A nanobody against PqqD from Lachnobacterium bovis

An aspartate on one strand of the target, coenzyme PQQ synthesis protein D (PqqD), offers a binder both a backbone to pair with and a negative charge. Nearby lies a helix with hydrophobic and basic side chains. All structures and binding effects here are inferred by computation, and none is measured.

Target: MFKKHKSSFNYVDYIPSHNPKYKWDKKEKDSNELVTIYIERKNLSDKFAQRFFKKPKVTNVDLDKFGSFVWLKVDGKKTIYEIGKEIKKEYGESVEPLYERLATFIEILRKNQFVKLEKSIKN

Starting nanobody: EVQLVESGGGLVQPGGSLRLSCAASGGTSPYDVMGWFRQAPGKEREFVAAIIPAFNIRAYADSVKGRFTISADNSKNTAYLQMNSLKPEDTAVYYCAKGELLGDYDWGQGTLVTVSS

Here is the predicted structure of the unmutated complex.
Amino acid sequence: MFKKHKSSFNYVDYIPSHNPKYKWDKKEKDSNELVTIYIERKNLSDKFAQRFFKKPKVTNVDLDKFGSFVWLKVDGKKTIYEIGKEIKKEYGESVEPLYERLATFIEILRKNQFVKLEKSIKN
Amino acid sequence: EVQLVESGGGLVQPGGSLRLSCAASGGTSPYDVMGWFRQAPGKEREFVAAIIPAFNIRAYADSVKGRFTISADNSKNTAYLQMNSLKPEDTAVYYCAKGELLGDYDWGQGTLVTVSS
């Protein structure tokens, strides 16, 4: 269960960017652009790494329609708030709290190192 | 304290199908990654499939993509692995896992899948 640790800073003011460590592509399916993130486990190349049974090779992660749309809007320039406005424009009929769902999704991506967050700083 | 119980393993002929289940208890969430790894005799444990149920985010190993389908039932805190077109190379102990996709996992005890004689 994700536990929230509130701070004085609003999470939706952060600016997400793709982690360049992970390559990705998109392809059209049924008029939607669907994203796949590719994961290449680098060989640690020492003998300790060869002894660990926890070195599984995960090769790709397929995002669904919503996740792909969000991923494609992450550009290192827009805040999460601004991305949310584009989602509302595209999907229009989001019934539940859009920003809670979006913030949770972005945090999952950050926790798995697929994106990085930077503060939006205005002088 | 997450507890994971796998079921559904068994003996099946090549080309057959099996459905594995993994029931999770103790602090579960639809935002957690649930998935499957497998280990054949003499080989390292390898990733098979994973799902984040709340967002239907799915990942598959290349060797099973198109043949295996992962799904989840959030009301039962259970993930399923539908394995179709099974091959002898799929023979392994299949472990359910819960955690972070690229991080550490909590593991079940495993269920054996044997394909062929």

Numbering runs sequentially along each chain, with no antibody scheme. That aspartate, Asp62, starts out paired with the backbone of the binder's Arg58 and salt-bridged to its Lys65. Each round builds on the best design so far and is compared with it.

Round 1 tries G99S, and the predicted binding outlook is negative. The binder's Gly99, in CDR3, has no lasting target contact, and the serine variant cannot be placed reliably. Contacts do not explain this; the loop may need glycine's backbone freedom. The replacement is dropped.

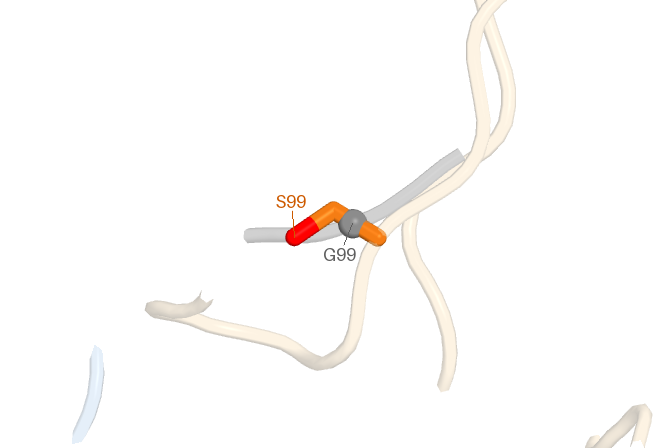
G99S on the earlier pose, with the old residue gray and the new one orange; target residues, blue in these close-ups, are too distant to appear. Only one of the repeated predictions is pictured each time, with dashes for its possible hydrogen bonds; some don't hold up in repeat predictions, and the text doesn't count them.

In round 2, introducing N56R+R58W is predicted to lower binding. In CDR2, Asn56 only grazes the target's Asp64, while Arg58 bonds to the backbone of its Asp62. A new arginine beside an aspartate might seem favorable, but no dependable pose emerges. Either replacement could be responsible, and neither is kept.

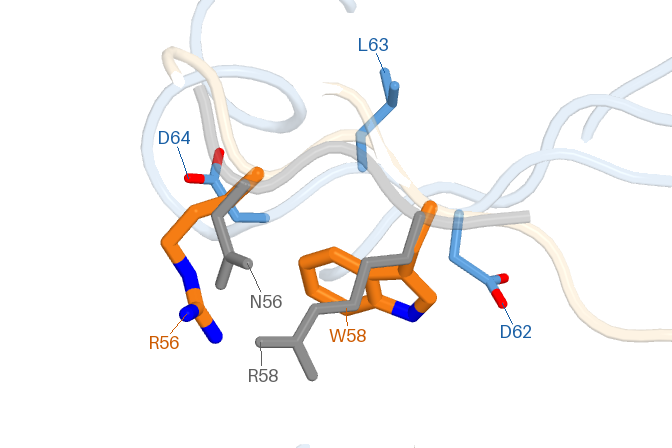
N56R+R58W beside target Asp62, Leu63 and Asp64.

In round 3, G27L+R58Q appears to impair modelled binding. Gly27 in CDR1 makes no stable target contact. Glutamine at 58 could still form the backbone bond, but it removes a positive charge near the target's Asp62. The pose becomes uncertain, and the pair is discarded with the cause unresolved.

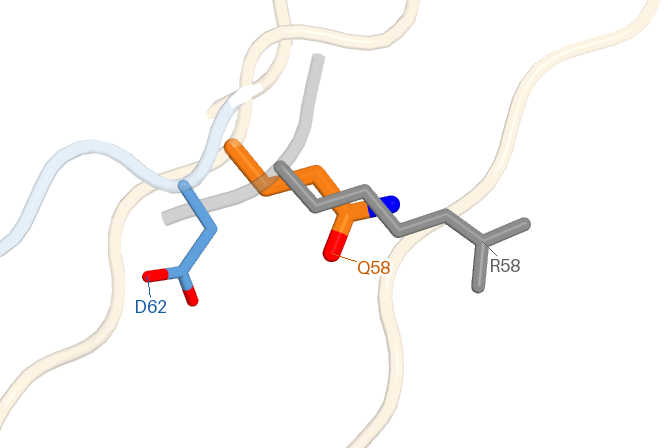
R58Q beside target Asp62.

Round 4 tries L101F+L102Y, with a strongly positive predicted outlook. Both CDR3 leucines lie against the target's Phe114, and Leu101 also contacts its Val61 and hydrogen-bonds to its Asn112. The pose now shifts. Phe101 rests on target Phe48 and Asn112, its backbone bonding to Arg51. Tyr102 meets target Lys47, Phe48 and Lys111, and hydrogen-bonds to the Lys111 backbone.

The binder's framework also gains contacts with target Phe52, Phe53 and Val58, while its Tyr31 leaves target Ile108. The larger rings plausibly suit this phenylalanine-rich patch, though the credit belongs to the pair. This becomes the best design so far.

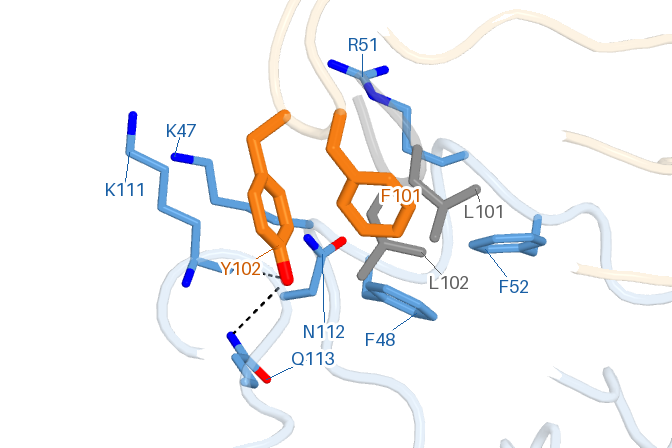
L101F+L102Y near target Phe48, Arg51, Lys111 and Asn112, with the earlier binder laid onto the variant's pose.

In round 5, introducing N56S+E100Y is expected to lower binding sharply. The binder's Asn56 now sits against target Asp64, which the shorter serine only brushes. In CDR3, Glu100 skims target Arg51 and its tyrosine replacement skims Lys111. Framework contacts with target Phe53 and the Phe101 bond to Arg51 disappear. Losing an acid near basic residues may contribute. Both replacements are dropped.

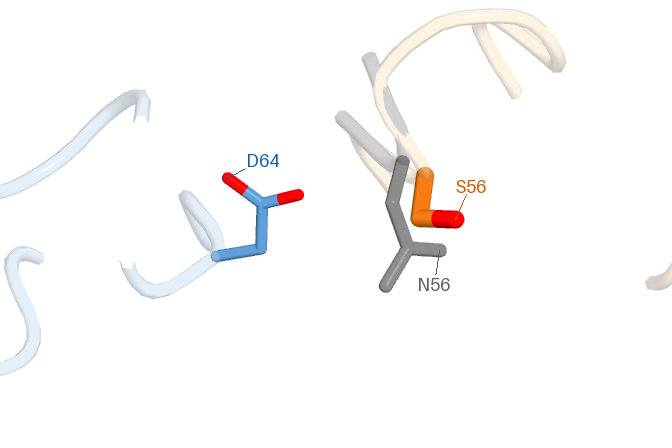
N56S beside target Asp64.

In round 6, F101L+Y102F appears to impair predicted binding severely. It removes the ring at 101 and the hydroxyl at 102, both beside the target's Phe48, and no reliable pose remains. The variant differs from the starting nanobody only by phenylalanine at 102, so a ring there alone seems insufficient. Phe101 and Tyr102 stay.

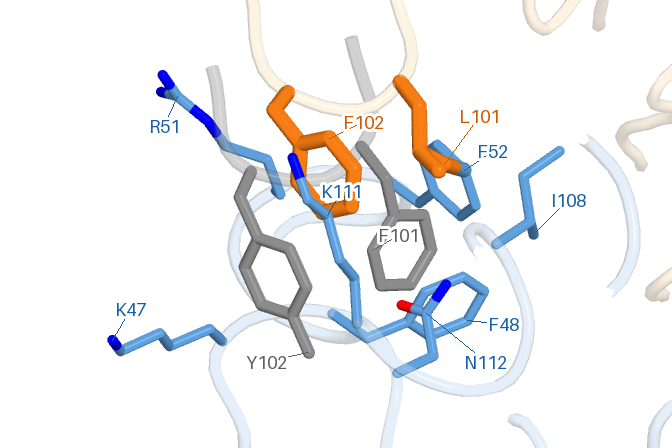
F101L+Y102F near target Phe48, Arg51, Lys111 and Asn112.

Round 7 tries F101P, and the predicted outlook is strongly negative. Proline loses the packing against target Phe48 and the bond to Arg51, keeping only a faint touch on Asn112. The framework also lets go of target Phe53. Proline has less reach, lacks a backbone NH and constrains the loop, any of which could matter. Phe101 is retained.

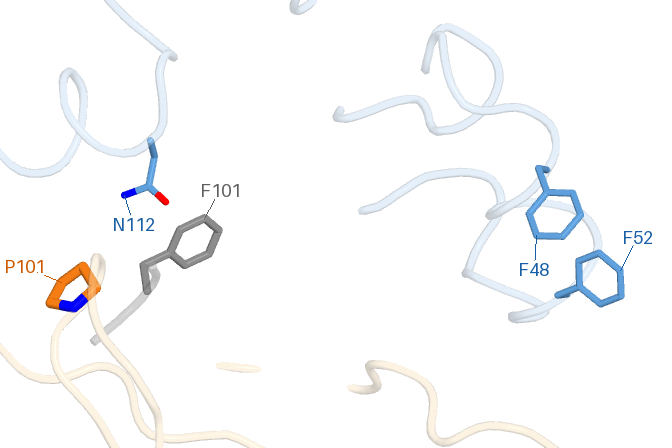
F101P near target Phe48, Phe52 and Asn112.

In round 8, introducing F55W+R58H is predicted to lower binding greatly. Phe55 in CDR2 nestles among Arg101, Thr104, Phe105 and Ile108 of the target helix. With that ring enlarged and the arginine opposite target Asp62 replaced, the binder finds no convincing position. The pair is rejected.

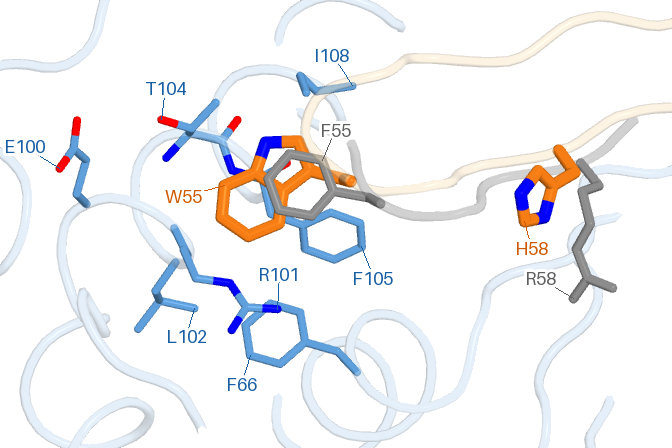
F55W+R58H, with target Phe66, Arg101, Thr104, Phe105 and Ile108.

In round 9, F55W alone appears to impair modelled binding severely. The pose is again unreliable, so tryptophan is enough to account for the previous result. The hollow around the target's Phe105 and Ile108 probably fits a single ring better than a fused one. Phe55 stays.

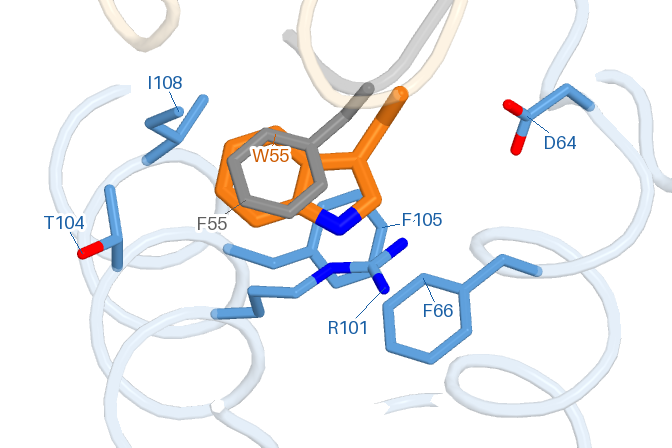
F55W among target Phe66, Arg101, Thr104, Phe105 and Ile108.

Round 10 tries A59F, with a positive predicted outlook. Ala59 in CDR2 scarcely reaches the target strand, whereas phenylalanine lies on its Thr59 and Val61 and on nearby Phe114. The ring seems to fill nonpolar space that a methyl group leaves open. Target Phe53 trades binder partners, from Phe37 and Arg45 to Phe47 and Phe101. The bond to target Arg51 goes, suggesting it is dispensable. A59F is carried forward.

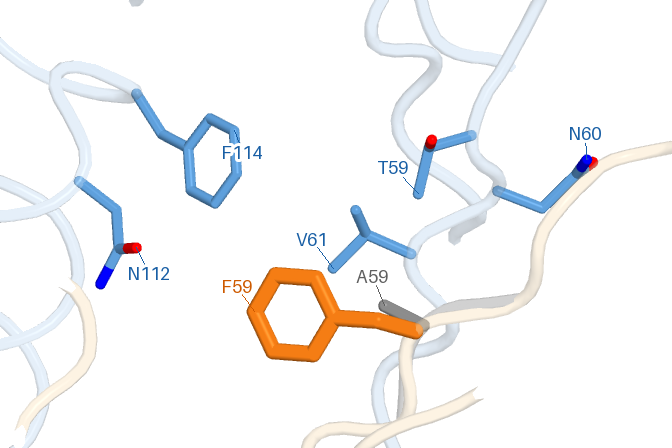
A59F near target Thr59, Val61 and Phe114.

In round 11, introducing G99S on this newer background is expected to lower binding sharply. Gly99 still has no regular target contact, and serine again leaves the pose undetermined. The repeat supports a role in shaping CDR3, and glycine stays.

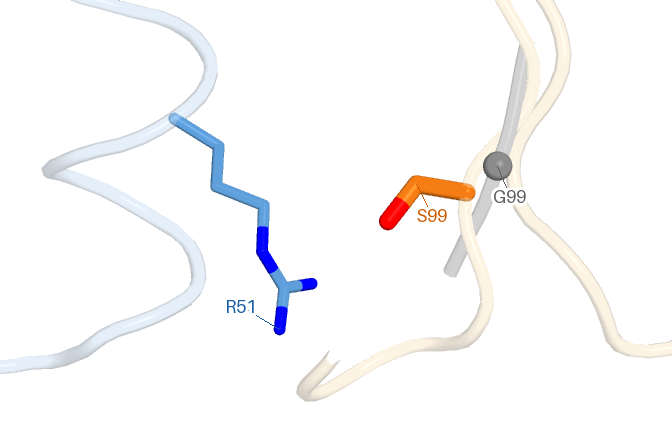
G99S near target Arg51.

In round 12, R58Y+F59M appears to impair predicted binding greatly. Arg58 by now packs against the target's Asp62 as well as pairing with its backbone. Tyrosine removes the charge, and flexible methionine replaces the ring on target Val61 and Phe114. No trustworthy pose results. The effects cannot be separated, and the pair is dropped.

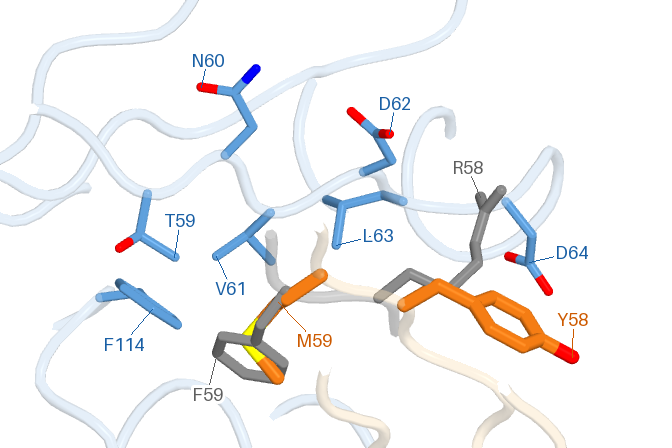
R58Y+F59M along target Thr59 to Asp64, with Phe114 nearby.

Round 13 tries I57T+Y105S, and the predicted outlook is strongly negative. Ile57 in CDR2 covers the target's Leu63 and Phe105, while Tyr105 in CDR3 covers its Phe48 and Phe52. Smaller polar side chains would plausibly cover both greasy patches less well, and the binder can no longer be placed with confidence. Neither is kept.

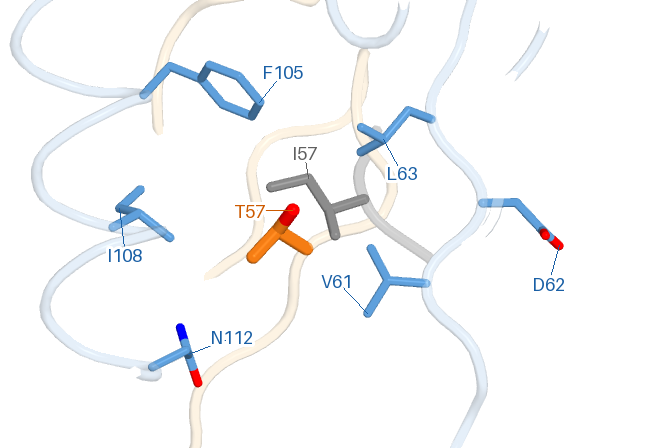
I57T near target Val61, Leu63, Phe105 and Ile108.

In round 14, introducing V33T+A54D is predicted to raise binding. Neither position, in CDR1 and CDR2 respectively, holds a target contact before or after. Elsewhere, the binder's Glu100 forms a salt bridge with target Lys111 as Tyr102 stops packing on that lysine. Binder Phe101 reaches target Ile39, and Phe47 reaches Thr59. Any effect is presumably indirect, and the contacts do not reveal which replacement produces it. Both join the best design so far.

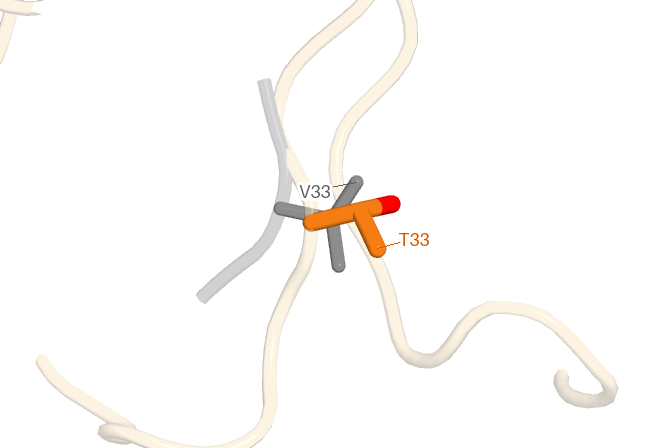
V33T, with no target residue close enough to draw.

In round 15, Y105F appears to have little effect on modelled binding. The binder's tyrosine rests on target Phe52, and phenylalanine rests on Phe48 instead, while binder Phe59 regains target Phe114. Either ring seems to serve, with no evident need for the hydroxyl. Tyr105 remains.

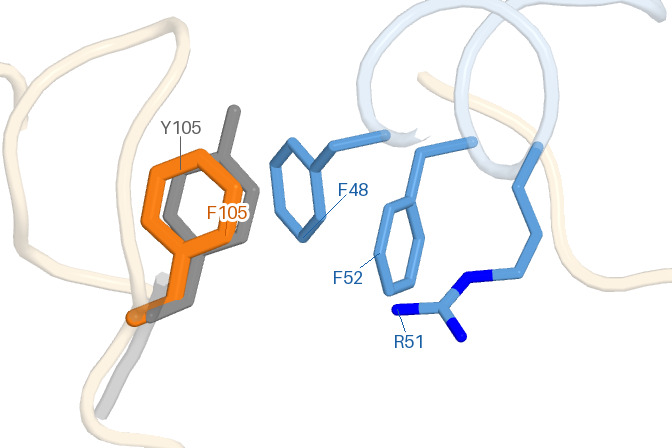
Y105F near target Phe48, Arg51 and Phe52.

Round 16 tries D54E, with a neutral predicted outlook. Neither acid makes a lasting target contact. Binder Phe101 exchanges target Ile39 for Phe52, and the Gly103 backbone bonds to target Arg51, to no clear benefit. Side-chain length seems to matter little between these two, and Asp54 stays.

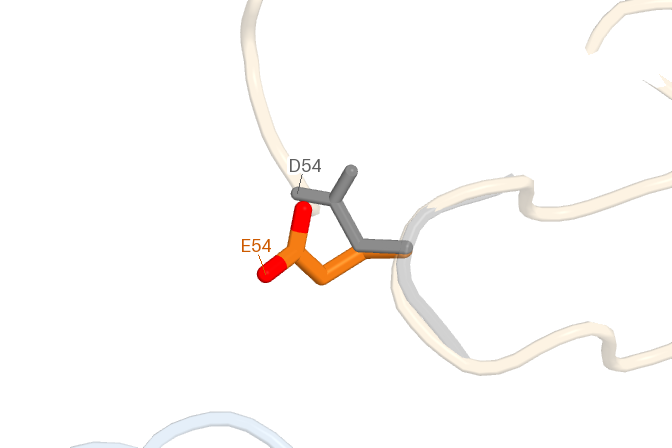
D54E, with no target residue within drawing range.

In round 17, introducing I57K+G103A is expected to lower binding greatly. The binder adopts a different pose. Where Ile57 covers target Leu63 and Phe105, lysine instead forms a salt bridge with the target's Glu100. Gly103 in CDR3 just grazes target Arg51, whereas the alanine's backbone bonds to target Arg101. These polar links apparently fail to make up for the original fit, and both replacements are dropped.

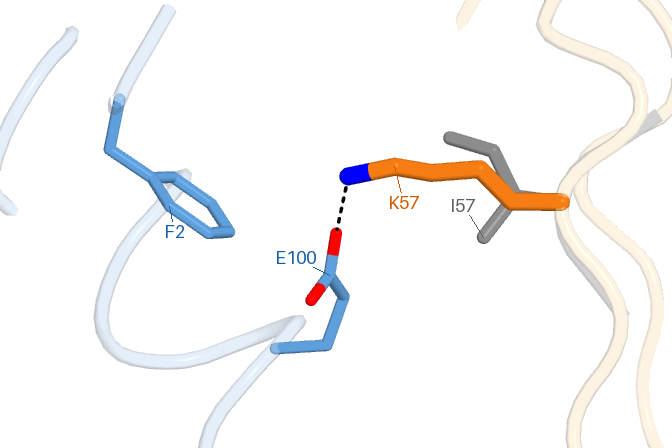
I57K with target Phe2 and Glu100, the earlier binder laid onto the variant's pose.

In round 18, R58I appears to impair predicted binding severely, leaving no reliable pose. This isolates position 58. Isoleucine can in principle keep the backbone bond to target Asp62, so that contact does not explain the loss. Arginine's charge or reach near target Asp62 and Asp64 may matter, consistent with the results for tryptophan, glutamine, histidine and tyrosine. Arg58 stays.

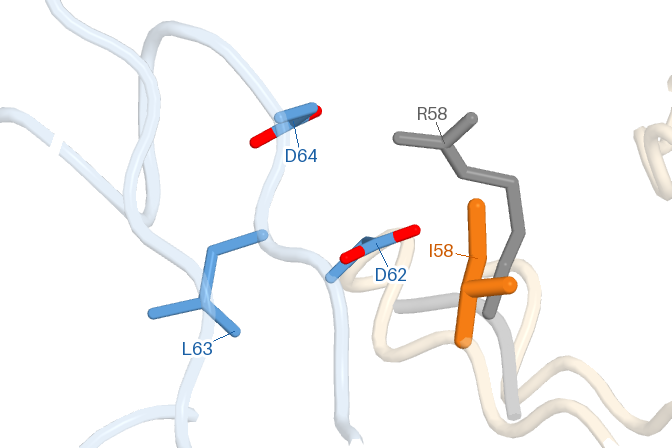
R58I beside target Asp62, Leu63 and Asp64.

The best design overall comes from round 14 and carries V33T+A54D+A59F+L101F+L102Y. Its predicted binding is far better than the starting nanobody's, and its interface is modelled with confidence.

Final nanobody: EVQLVESGGGLVQPGGSLRLSCAASGGTSPYDTMGWFRQAPGKEREFVAAIIPDFNIRFYADSVKGRFTISADNSKNTAYLQMNSLKPEDTAVYYCAKGEFYGDYDWGQGTLVTVSS

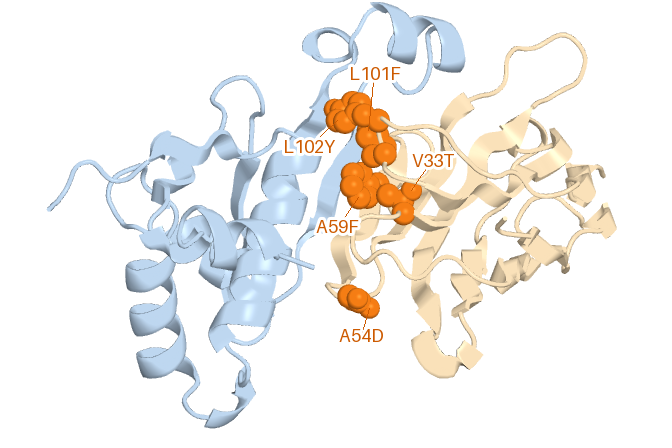
The final complex, with the target pale blue, the binder pale orange and the side chains that differ from the start as orange spheres.

On this target, the predictions favor a CDR2 that pairs with the strand and presents well-fitted nonpolar side chains. That means phenylalanine at 55 against target Phe105 and Ile108, arginine at 58 opposite Asp62, and phenylalanine at 59 over Val61. Isoleucine at 57, on target Leu63 and Phe105, also looks suitable, although it is only ever replaced alongside another residue.

In CDR3, they favor Phe101 and Tyr102 together around the target's Phe48, with tyrosine or phenylalanine at 105 near Phe48 and Phe52. Binder Glu100 complements target Lys111. Away from direct contact, they favor glycine at 99 and Thr33 combined with either acid at 54.

The predictions argue against tryptophan at 55, serine at 99, proline at 101 and giving up arginine at 58. With less certainty, they also discourage polar or charged side chains at 57 and a small polar one at 105, where the target presents hydrophobic surface.